Engineer: The target is a DUF6916 domain-containing protein from Sphingomonas: MTALCLSDFAAGTIYDVSGGDAAYPLTLHKAQALSDSGREGGSFRLEFLGPGEPVLPQGTYRFTRGGEDGHEIFIVPVAREADNIRYEAVFY

The starting binder is a nanobody, numbered sequentially: QVQLVESGGGLVQPGGRLRLSCAASGFTSSFVVLQWYRQSPGTERELVAAINFDLDVTDYGDSVKGRFTISRDNAKTTVYLEMNSLKPEDTATYYCSAREPLNRYWGRGTQVTVSS

Backbone model:
């Protein structure tokens, strides 16, 4: 398996996010390079916006786009912004 | 109850244009993503285009980027798919889909056929 890298992600992408029986819409809001940590694939963070409720608990979810093969990404809810929840994934 | 009604499908020659409409109603959430999917016989449904109403963000499948445009009528909950430079491989049933938290809804589909 190839390590995920920043170029695998484009802001504005709308994902179906699943970690059980339900699918949940998250939109990639930011993809940002971080200082090099030595990680294969580079160091970066992703910021997703999703519905205000329900809030997804932190954990690893499968992110798919339009039925394509997905990625397993660990996310953490980090803020409520108006009617949205902001989630963060850090690859460091 | 959420209702999605597609229209605008038909037969068109290669290089032609079509505009699909999806009339959407009945949502109970403010966070709604409207999508167009398509499916040819024997294949899986493929994402064509998506629009997030709340964030005003659009997304497109790689095979249609630059040729198709998704938009909406802000005064109404109607979503459009402008299809330009149509090719035989665009032949499919096109479905309007809506995403709310934890729920996905599908329309009945409209047929698009691109053939001489």
């Amino acid at each position: 398996m190839t390590a995920l890298c920043l170029s695998d992600f484009a802001a504005g992408t709308i994902y179906d996010v699943s970690g059980g029986d339900a699918a949940y819409p998250l939109t990639l809001h930011k993809a940002q390079a971080l200082s090099d940590s030595g990680r294969e694939g580079g160091s970066f963070r992703l910021e997703f916006l999703g519905p205000g409720e329900p809030v997804l608990p932190q954990g690893t979810y499968r992110f798919t786009r339009g039925g394509e093969d997905g990625h397993e990404i660990f996310i953490v809810p980090v803020a409520r912004e108006a009617d949205n929840i902001r989630y963060e994934a850090v690859f460091y | 109850q959420v209702q999605l009604v597609e229209s605008g499908g038909g037969l068109v020659q290669p290089g032609g244009r079509l505009r699909l409409s999806c009339a959407a109603s009945g949502f109970t959430s403010s966070f709604v993503v409207l999508q167009w999917y398509r499916q040819s016989p024997g294949t899986e449904r493929e994402l064509v285009a998506a629009i997030n109403f709340d964030l005003d963000v659009t997304d497109y499948g790689d095979s249609v980027k630059g040729r198709f445009t998704i938009s909406r009528d802000n005064a109404k909950t109607t979503v459009y798919l402008e299809m330009n430079s149509l090719k035989p491989e665009d032949t499919a049933t096109y479905y309007c889909s809506a995403r709310e938290p934890l729920n996905r809804y599908w329309g009945r589909g409209t047929q698009v056929t691109v053939s001489s």

How does it sit?

Analyst: The model cannot place it with confidence. All structures and binding outcomes here are computed predictions, not measurements.

Engineer: Would it bind better or worse after Asp54Ile, in the binder's CDR2?

Analyst: Worse, the prediction says. Neither version settles into a reliable pose, so contacts cannot say why.

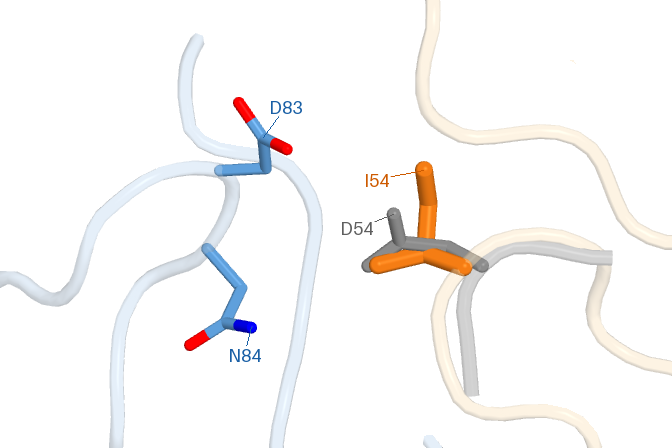
Asp54Ile near target Asp83 and Asn84, with the old side chain gray, the new one orange and target residues blue. Here and below, any dashes link polar atoms that lie close in one sampled model; the discussion ignores those that don't recur across predictions.

Engineer: Is Val57Arg, also in CDR2, likely to gain or lose affinity?

Analyst: Likely to lose it. The placement remains uncertain, and the starting design stays the incumbent.

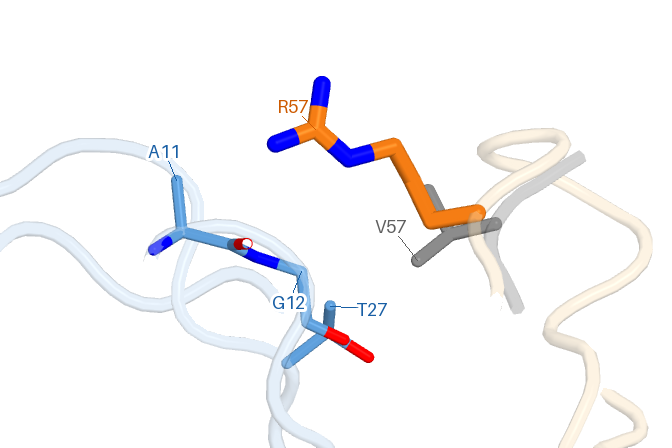
Val57Arg near target Ala11, Gly12 and Thr27.

Engineer: Does Arg99Phe, in CDR3, improve, impair or maintain binding?

Analyst: It likely improves it and becomes the incumbent. A pose emerges, with Phe99 against target Ala23 and Pro25. That nonpolar patch probably suits a hydrophobic ring better than a charge.

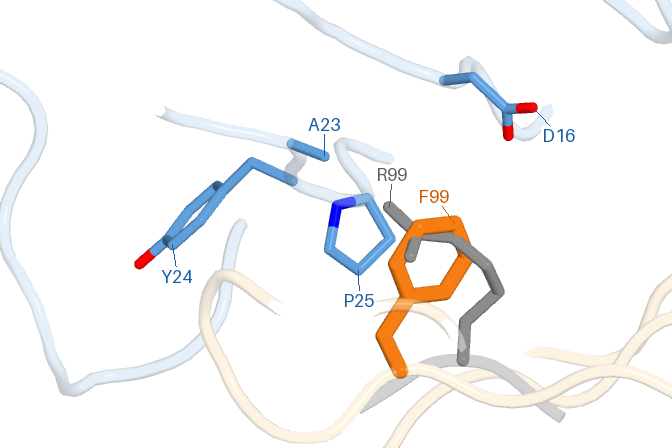
Arg99Phe with target Asp16, Ala23, Tyr24 and Pro25.

Engineer: In CDR1, Val33 rests on target Ile14 and Pro25. Is Val33Thr stronger, weaker or unchanged?

Analyst: Weaker, as modelled. Threonine keeps both contacts, but binder Ala50 and Asp59 stop packing on Ile14, and Asn52 loses its hydrogen bond to target Thr27. A hydroxyl may be unwelcome between these greasy partners.

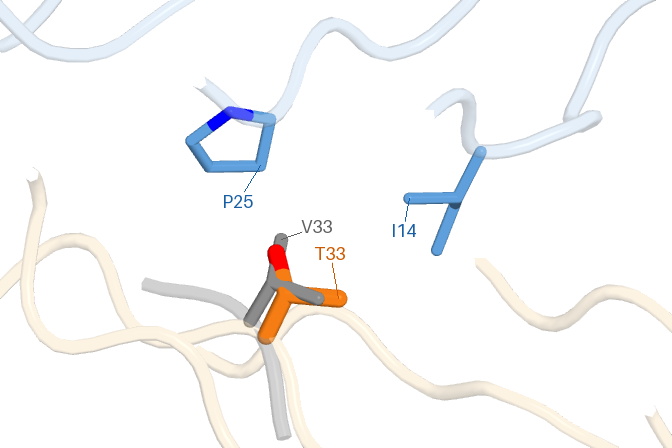
Val33Thr with target Ile14 and Pro25.

Engineer: How does Phe99Leu rate, replacing the ring on target Ala23 and Pro25?

Analyst: Neutral, most likely, so Phe99 stays. Leucine covers both and reaches target Asp16, suggesting that hydrophobic bulk matters more here than aromaticity.

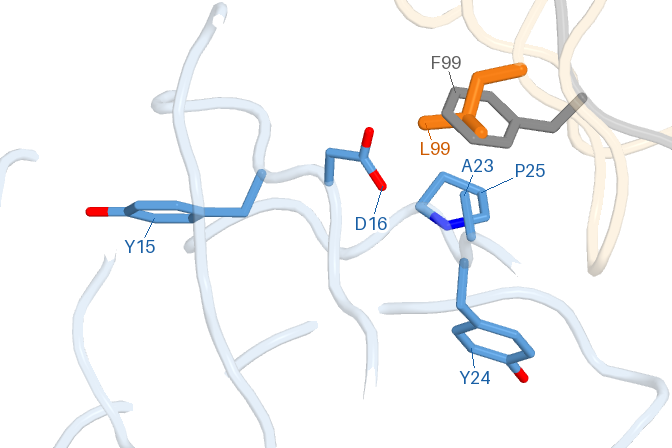
Phe99Leu with target Asp16, Ala23, Tyr24 and Pro25.

Engineer: In CDR3, Leu102 lies against target Ala22, Tyr24 and Pro54, while Asn103 grazes Ala23. Will Leu102Phe with Asn103Ser bind worse?

Analyst: No, it is predicted to bind better, and both swaps carry forward. Phe102 adds target Leu56 to those partners, and both positions form backbone hydrogen bonds with Ala23. Fuller packing and backbone pairing could each contribute.

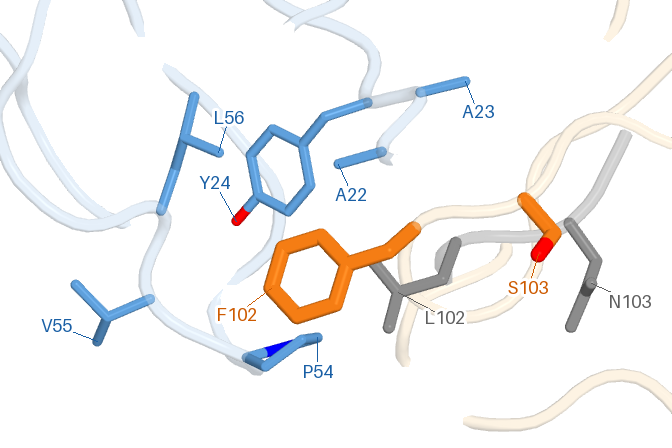
Leu102Phe and Asn103Ser with target Ala22, Ala23, Tyr24, Pro54 and Leu56.

Engineer: Better or worse after Phe102Glu, replacing the ring among target Ala22, Tyr24, Pro54 and Leu56?

Analyst: Far worse, by prediction. The backbone bond survives, but packing on Tyr24 and Leu56 disappears. A carboxylate is probably costly in this hydrophobic spot.

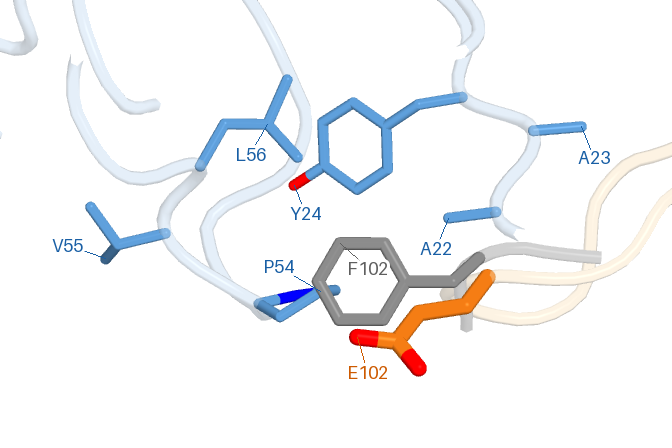
Phe102Glu with target Ala22, Tyr24, Pro54 and Leu56.

Engineer: In CDR1, Ser29 has no lasting partner and Ser30 brushes target Pro51 and Glu53. Do Ser29Arg and Ser30Arg together gain or lose affinity?

Analyst: They likely lose it. Arg29 forms a salt bridge with target Glu53, and Arg30 bonds to the backbone of target Asp83, while binder Leu47 leaves target Arg65. The new polar contacts may not repay the cost of ordering two flexible side chains.

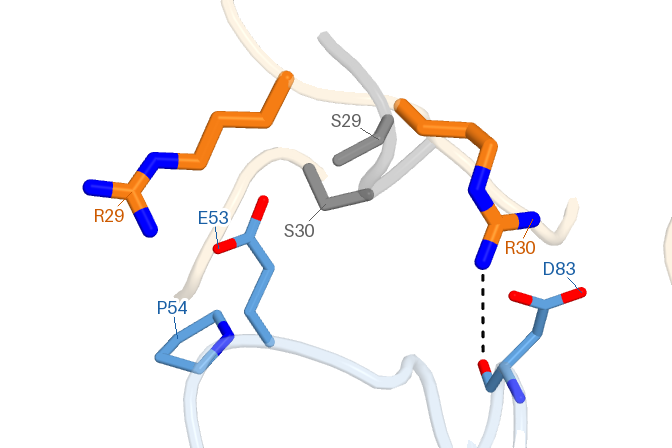
Ser29Arg and Ser30Arg near target Glu53, Pro54 and Asp83, with the old binder overlaid on the new pose.

Engineer: Leu55, in CDR2, sits on target Thr27 and Leu49. What does Leu55Tyr do to binding?

Analyst: It likely impairs it severely. Tyrosine keeps both partners, reaches target Asn84 and bonds to the backbone of target Gly50. However, binder Gln35 and Tyr37 lose hydrogen bonds to target Asp16, so the larger ring may shift the whole binder.

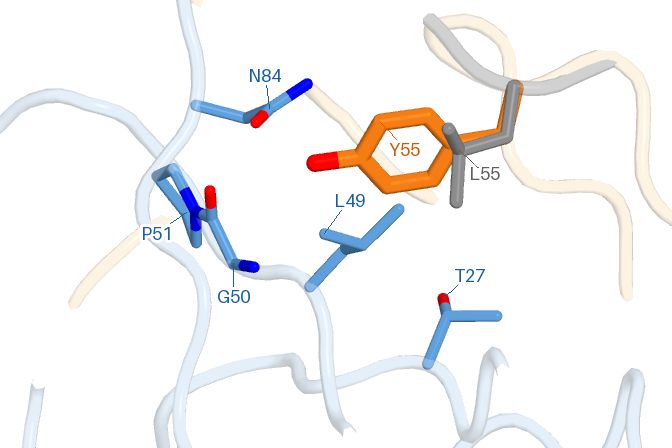
Leu55Tyr with target Thr27, Leu49, Gly50 and Asn84.

Engineer: Asp59, in CDR2, packs on target Ile14, bonds to its backbone and forms a salt bridge with target Arg65. Where does Asp59Trp fall, paired with Ser30His at the lightly touching serine?

Analyst: Among the much weaker binders, as computed, with no dependable pose. Tryptophan cannot make that salt bridge, a plausible cause, though His30 may share the blame.

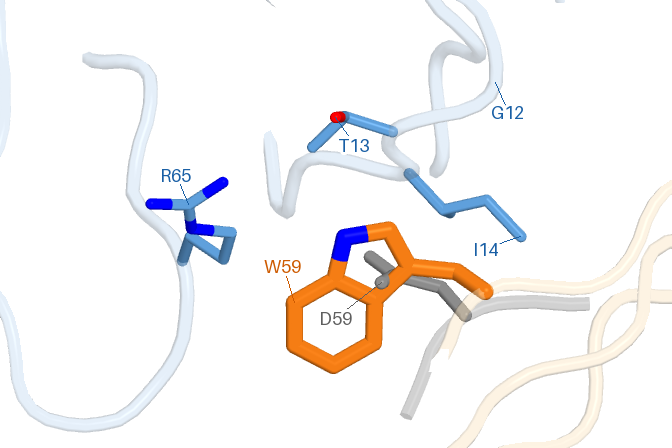
Asp59Trp with target Thr13, Ile14 and Arg65.

Engineer: How does Val33Asn rate, at the valine on target Ile14 and Pro25?

Analyst: Very harmful, most likely, and the model can no longer place the binder. Together with the threonine result, this suggests the position needs a nonpolar side chain.

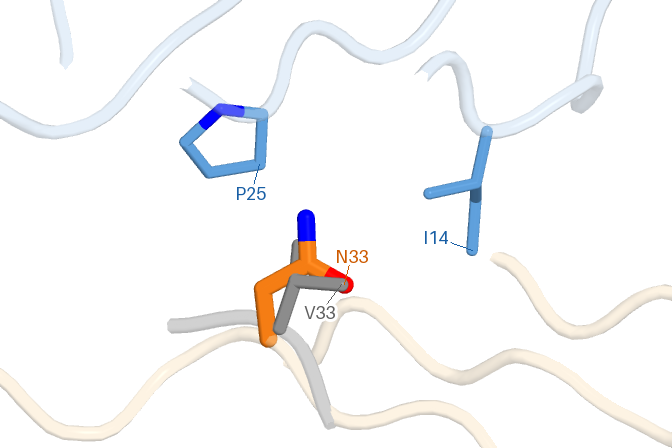
Val33Asn near target Ile14 and Pro25, with the variant overlaid on the earlier pose.

Engineer: Gln35, in CDR1, hydrogen-bonds to target Asp16, and Phe102 occupies its hydrophobic patch. Will Gln35Tyr with Phe102Trp bind worse?

Analyst: Yes, worse is the prediction. Tyr35 keeps the bond and packs on Asp16. Trp102 retains phenylalanine's packing partners but loses the backbone bond to target Ala23. Its bulk may displace the loop, though neither swap is isolated.

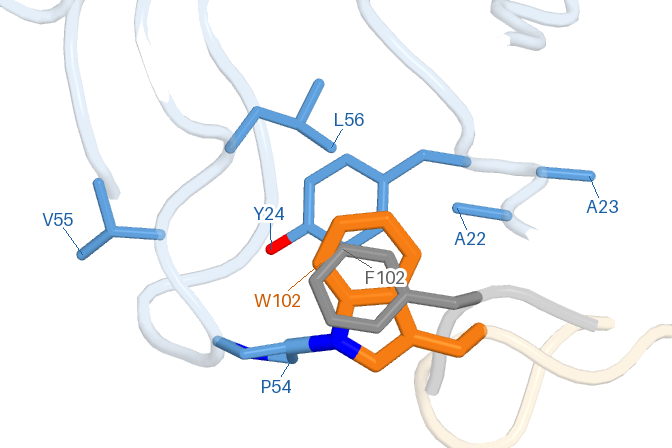
Phe102Trp with target Ala22, Ala23, Tyr24, Pro54 and Leu56.

Engineer: Ala50, in CDR2, touches target Ile14, and Ser103 pairs with the backbone of target Ala23. Better or worse after Ala50Phe plus Ser103Phe?

Analyst: Far worse, the model predicts, and the pose becomes unreliable. Either ring could crowd a place where a small residue allows close approach.

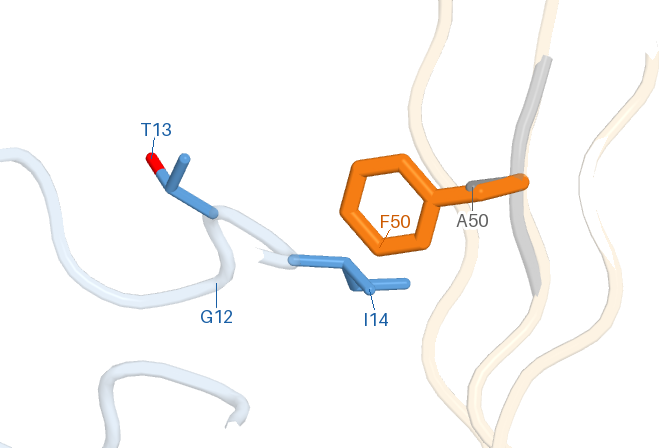
Ala50Phe near target Gly12, Thr13 and Ile14, with the variant overlaid on the earlier pose.

Engineer: Does Asp59Glu with Ser103Ile gain or lose affinity? The old residues engage target Ile14 and Arg65, and Ala23, respectively.

Analyst: It likely loses a great deal. Glu59 preserves the salt bridge and hydrogen bond, but packs on target Thr13 and Arg65 instead of Ile14. Ile103 loses the backbone pairing with Ala23. Either the longer acid or the branched side chain could spoil the fit.

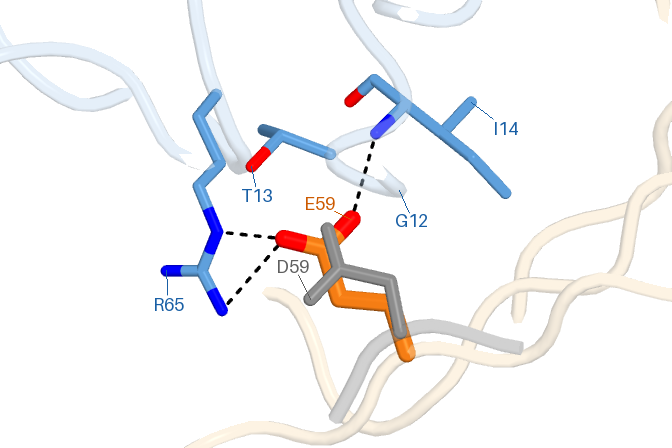
Asp59Glu with target Thr13, Ile14 and Arg65.

Engineer: Asp54 skims target Asp83, and Phe99 now covers target Asp16, Ala23, Tyr24 and Pro25. What do Asp54Tyr and Phe99Tyr do together?

Analyst: They likely impair binding. Tyr54 packs on Asp83 and bonds to target Asn84, while Tyr99 bonds to Asp16. Meanwhile, binder Lys65 nears target Arg65, and repulsion between them might offset the gains.

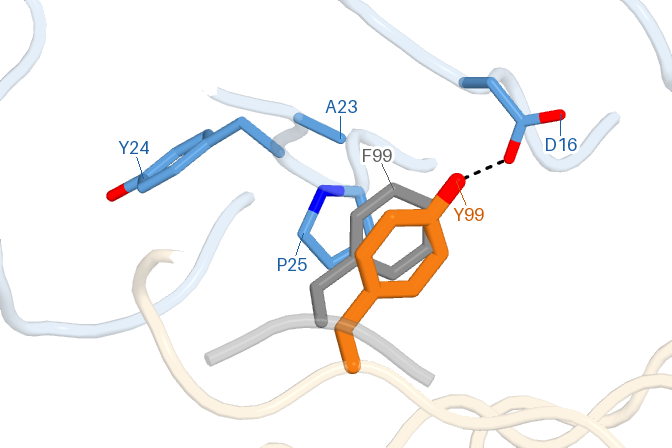
Phe99Tyr with target Asp16, Ala23, Tyr24 and Pro25.

Engineer: Asn52, in CDR2, bonds to target Thr27. Is Asn52Gly stronger, weaker or unchanged when combined with Phe102Glu at the hydrophobic patch?

Analyst: Weaker, as predicted. Gly52 forfeits that bond, and Glu102 bonds to target Tyr24 but misses Pro54 and Leu56. The drop is smaller than with Phe102Glu alone, perhaps because the binder resettles, bringing its Phe31 onto target Pro25, Gly50 and Pro51.

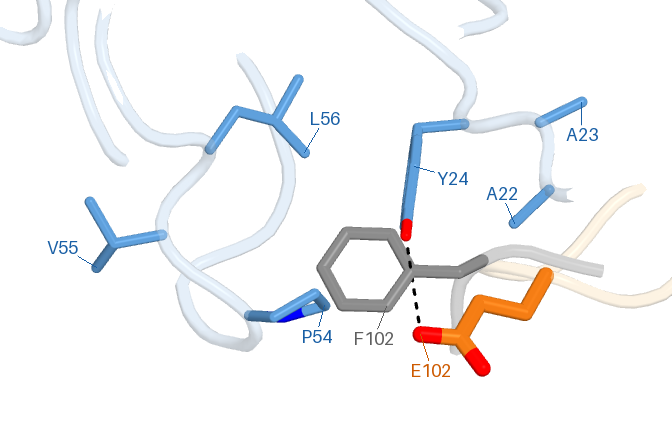
Phe102Glu with target Ala22, Tyr24, Pro54 and Leu56.

Engineer: Phe53, in CDR2, has no consistent partner on the target. How does Phe53Leu rate?

Analyst: Beneficial, most likely, making it the incumbent. Leu53 has no steady partner either, but binder Phe31 gains packing on target Pro25, Leu49 and Gly50. A few other contacts lapse, including binder Gln35's bond to target Asp16. The effect seems indirect, perhaps because a smaller neighbor frees Phe31 to settle.

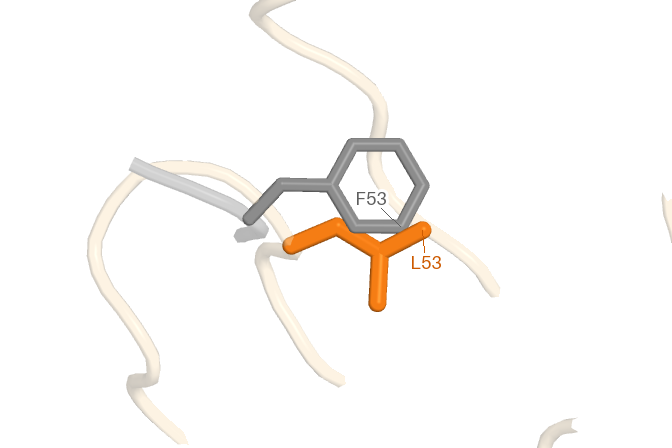
Phe53Leu, with no target residue close enough to draw.

Engineer: Which design is best overall?

Analyst: That one, carrying Phe53Leu, Arg99Phe, Leu102Phe and Asn103Ser. Its predicted binding is far better than the start's, with moderate confidence in the interface.

Its sequence is: QVQLVESGGGLVQPGGRLRLSCAASGFTSSFVVLQWYRQSPGTERELVAAINLDLDVTDYGDSVKGRFTISRDNAKTTVYLEMNSLKPEDTATYYCSAFEPFSRYWGRGTQVTVSS

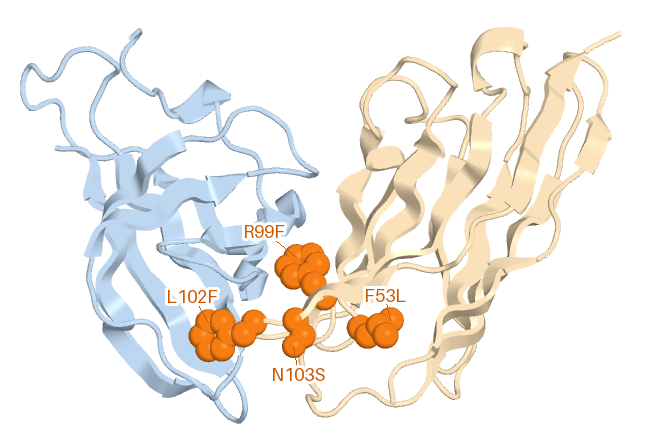
The final complex, with the target pale blue, the binder pale orange and changed side chains as orange spheres.

Engineer: What does this target want from a binder?

Analyst: The predictions favor hydrophobic coverage of its Ala22 to Pro25 stretch and nearby Pro51 and Pro54. On the binder, that means phenylalanine or leucine at 99 and phenylalanine at 102, supported by Pro101 and Phe31. They also favor valine at 33 against target Ile14, leucine at 55 against target Leu49, and leucine over phenylalanine at 53.

The modelled polar anchors are binder Asn52 with target Thr27, binder Asp59 with target Arg65, binder Arg104 with target Asp16, and backbone pairing with target Ala23. Small residues at 50 and 103 look safer, though that evidence comes from paired swaps.

The predictions disfavor polar side chains at 33, arginine at 99, an acid at 102 and tyrosine at 55. Several designs add hydrogen bonds or a salt bridge and still fare worse, so a new contact is best judged by how the rest of the interface responds.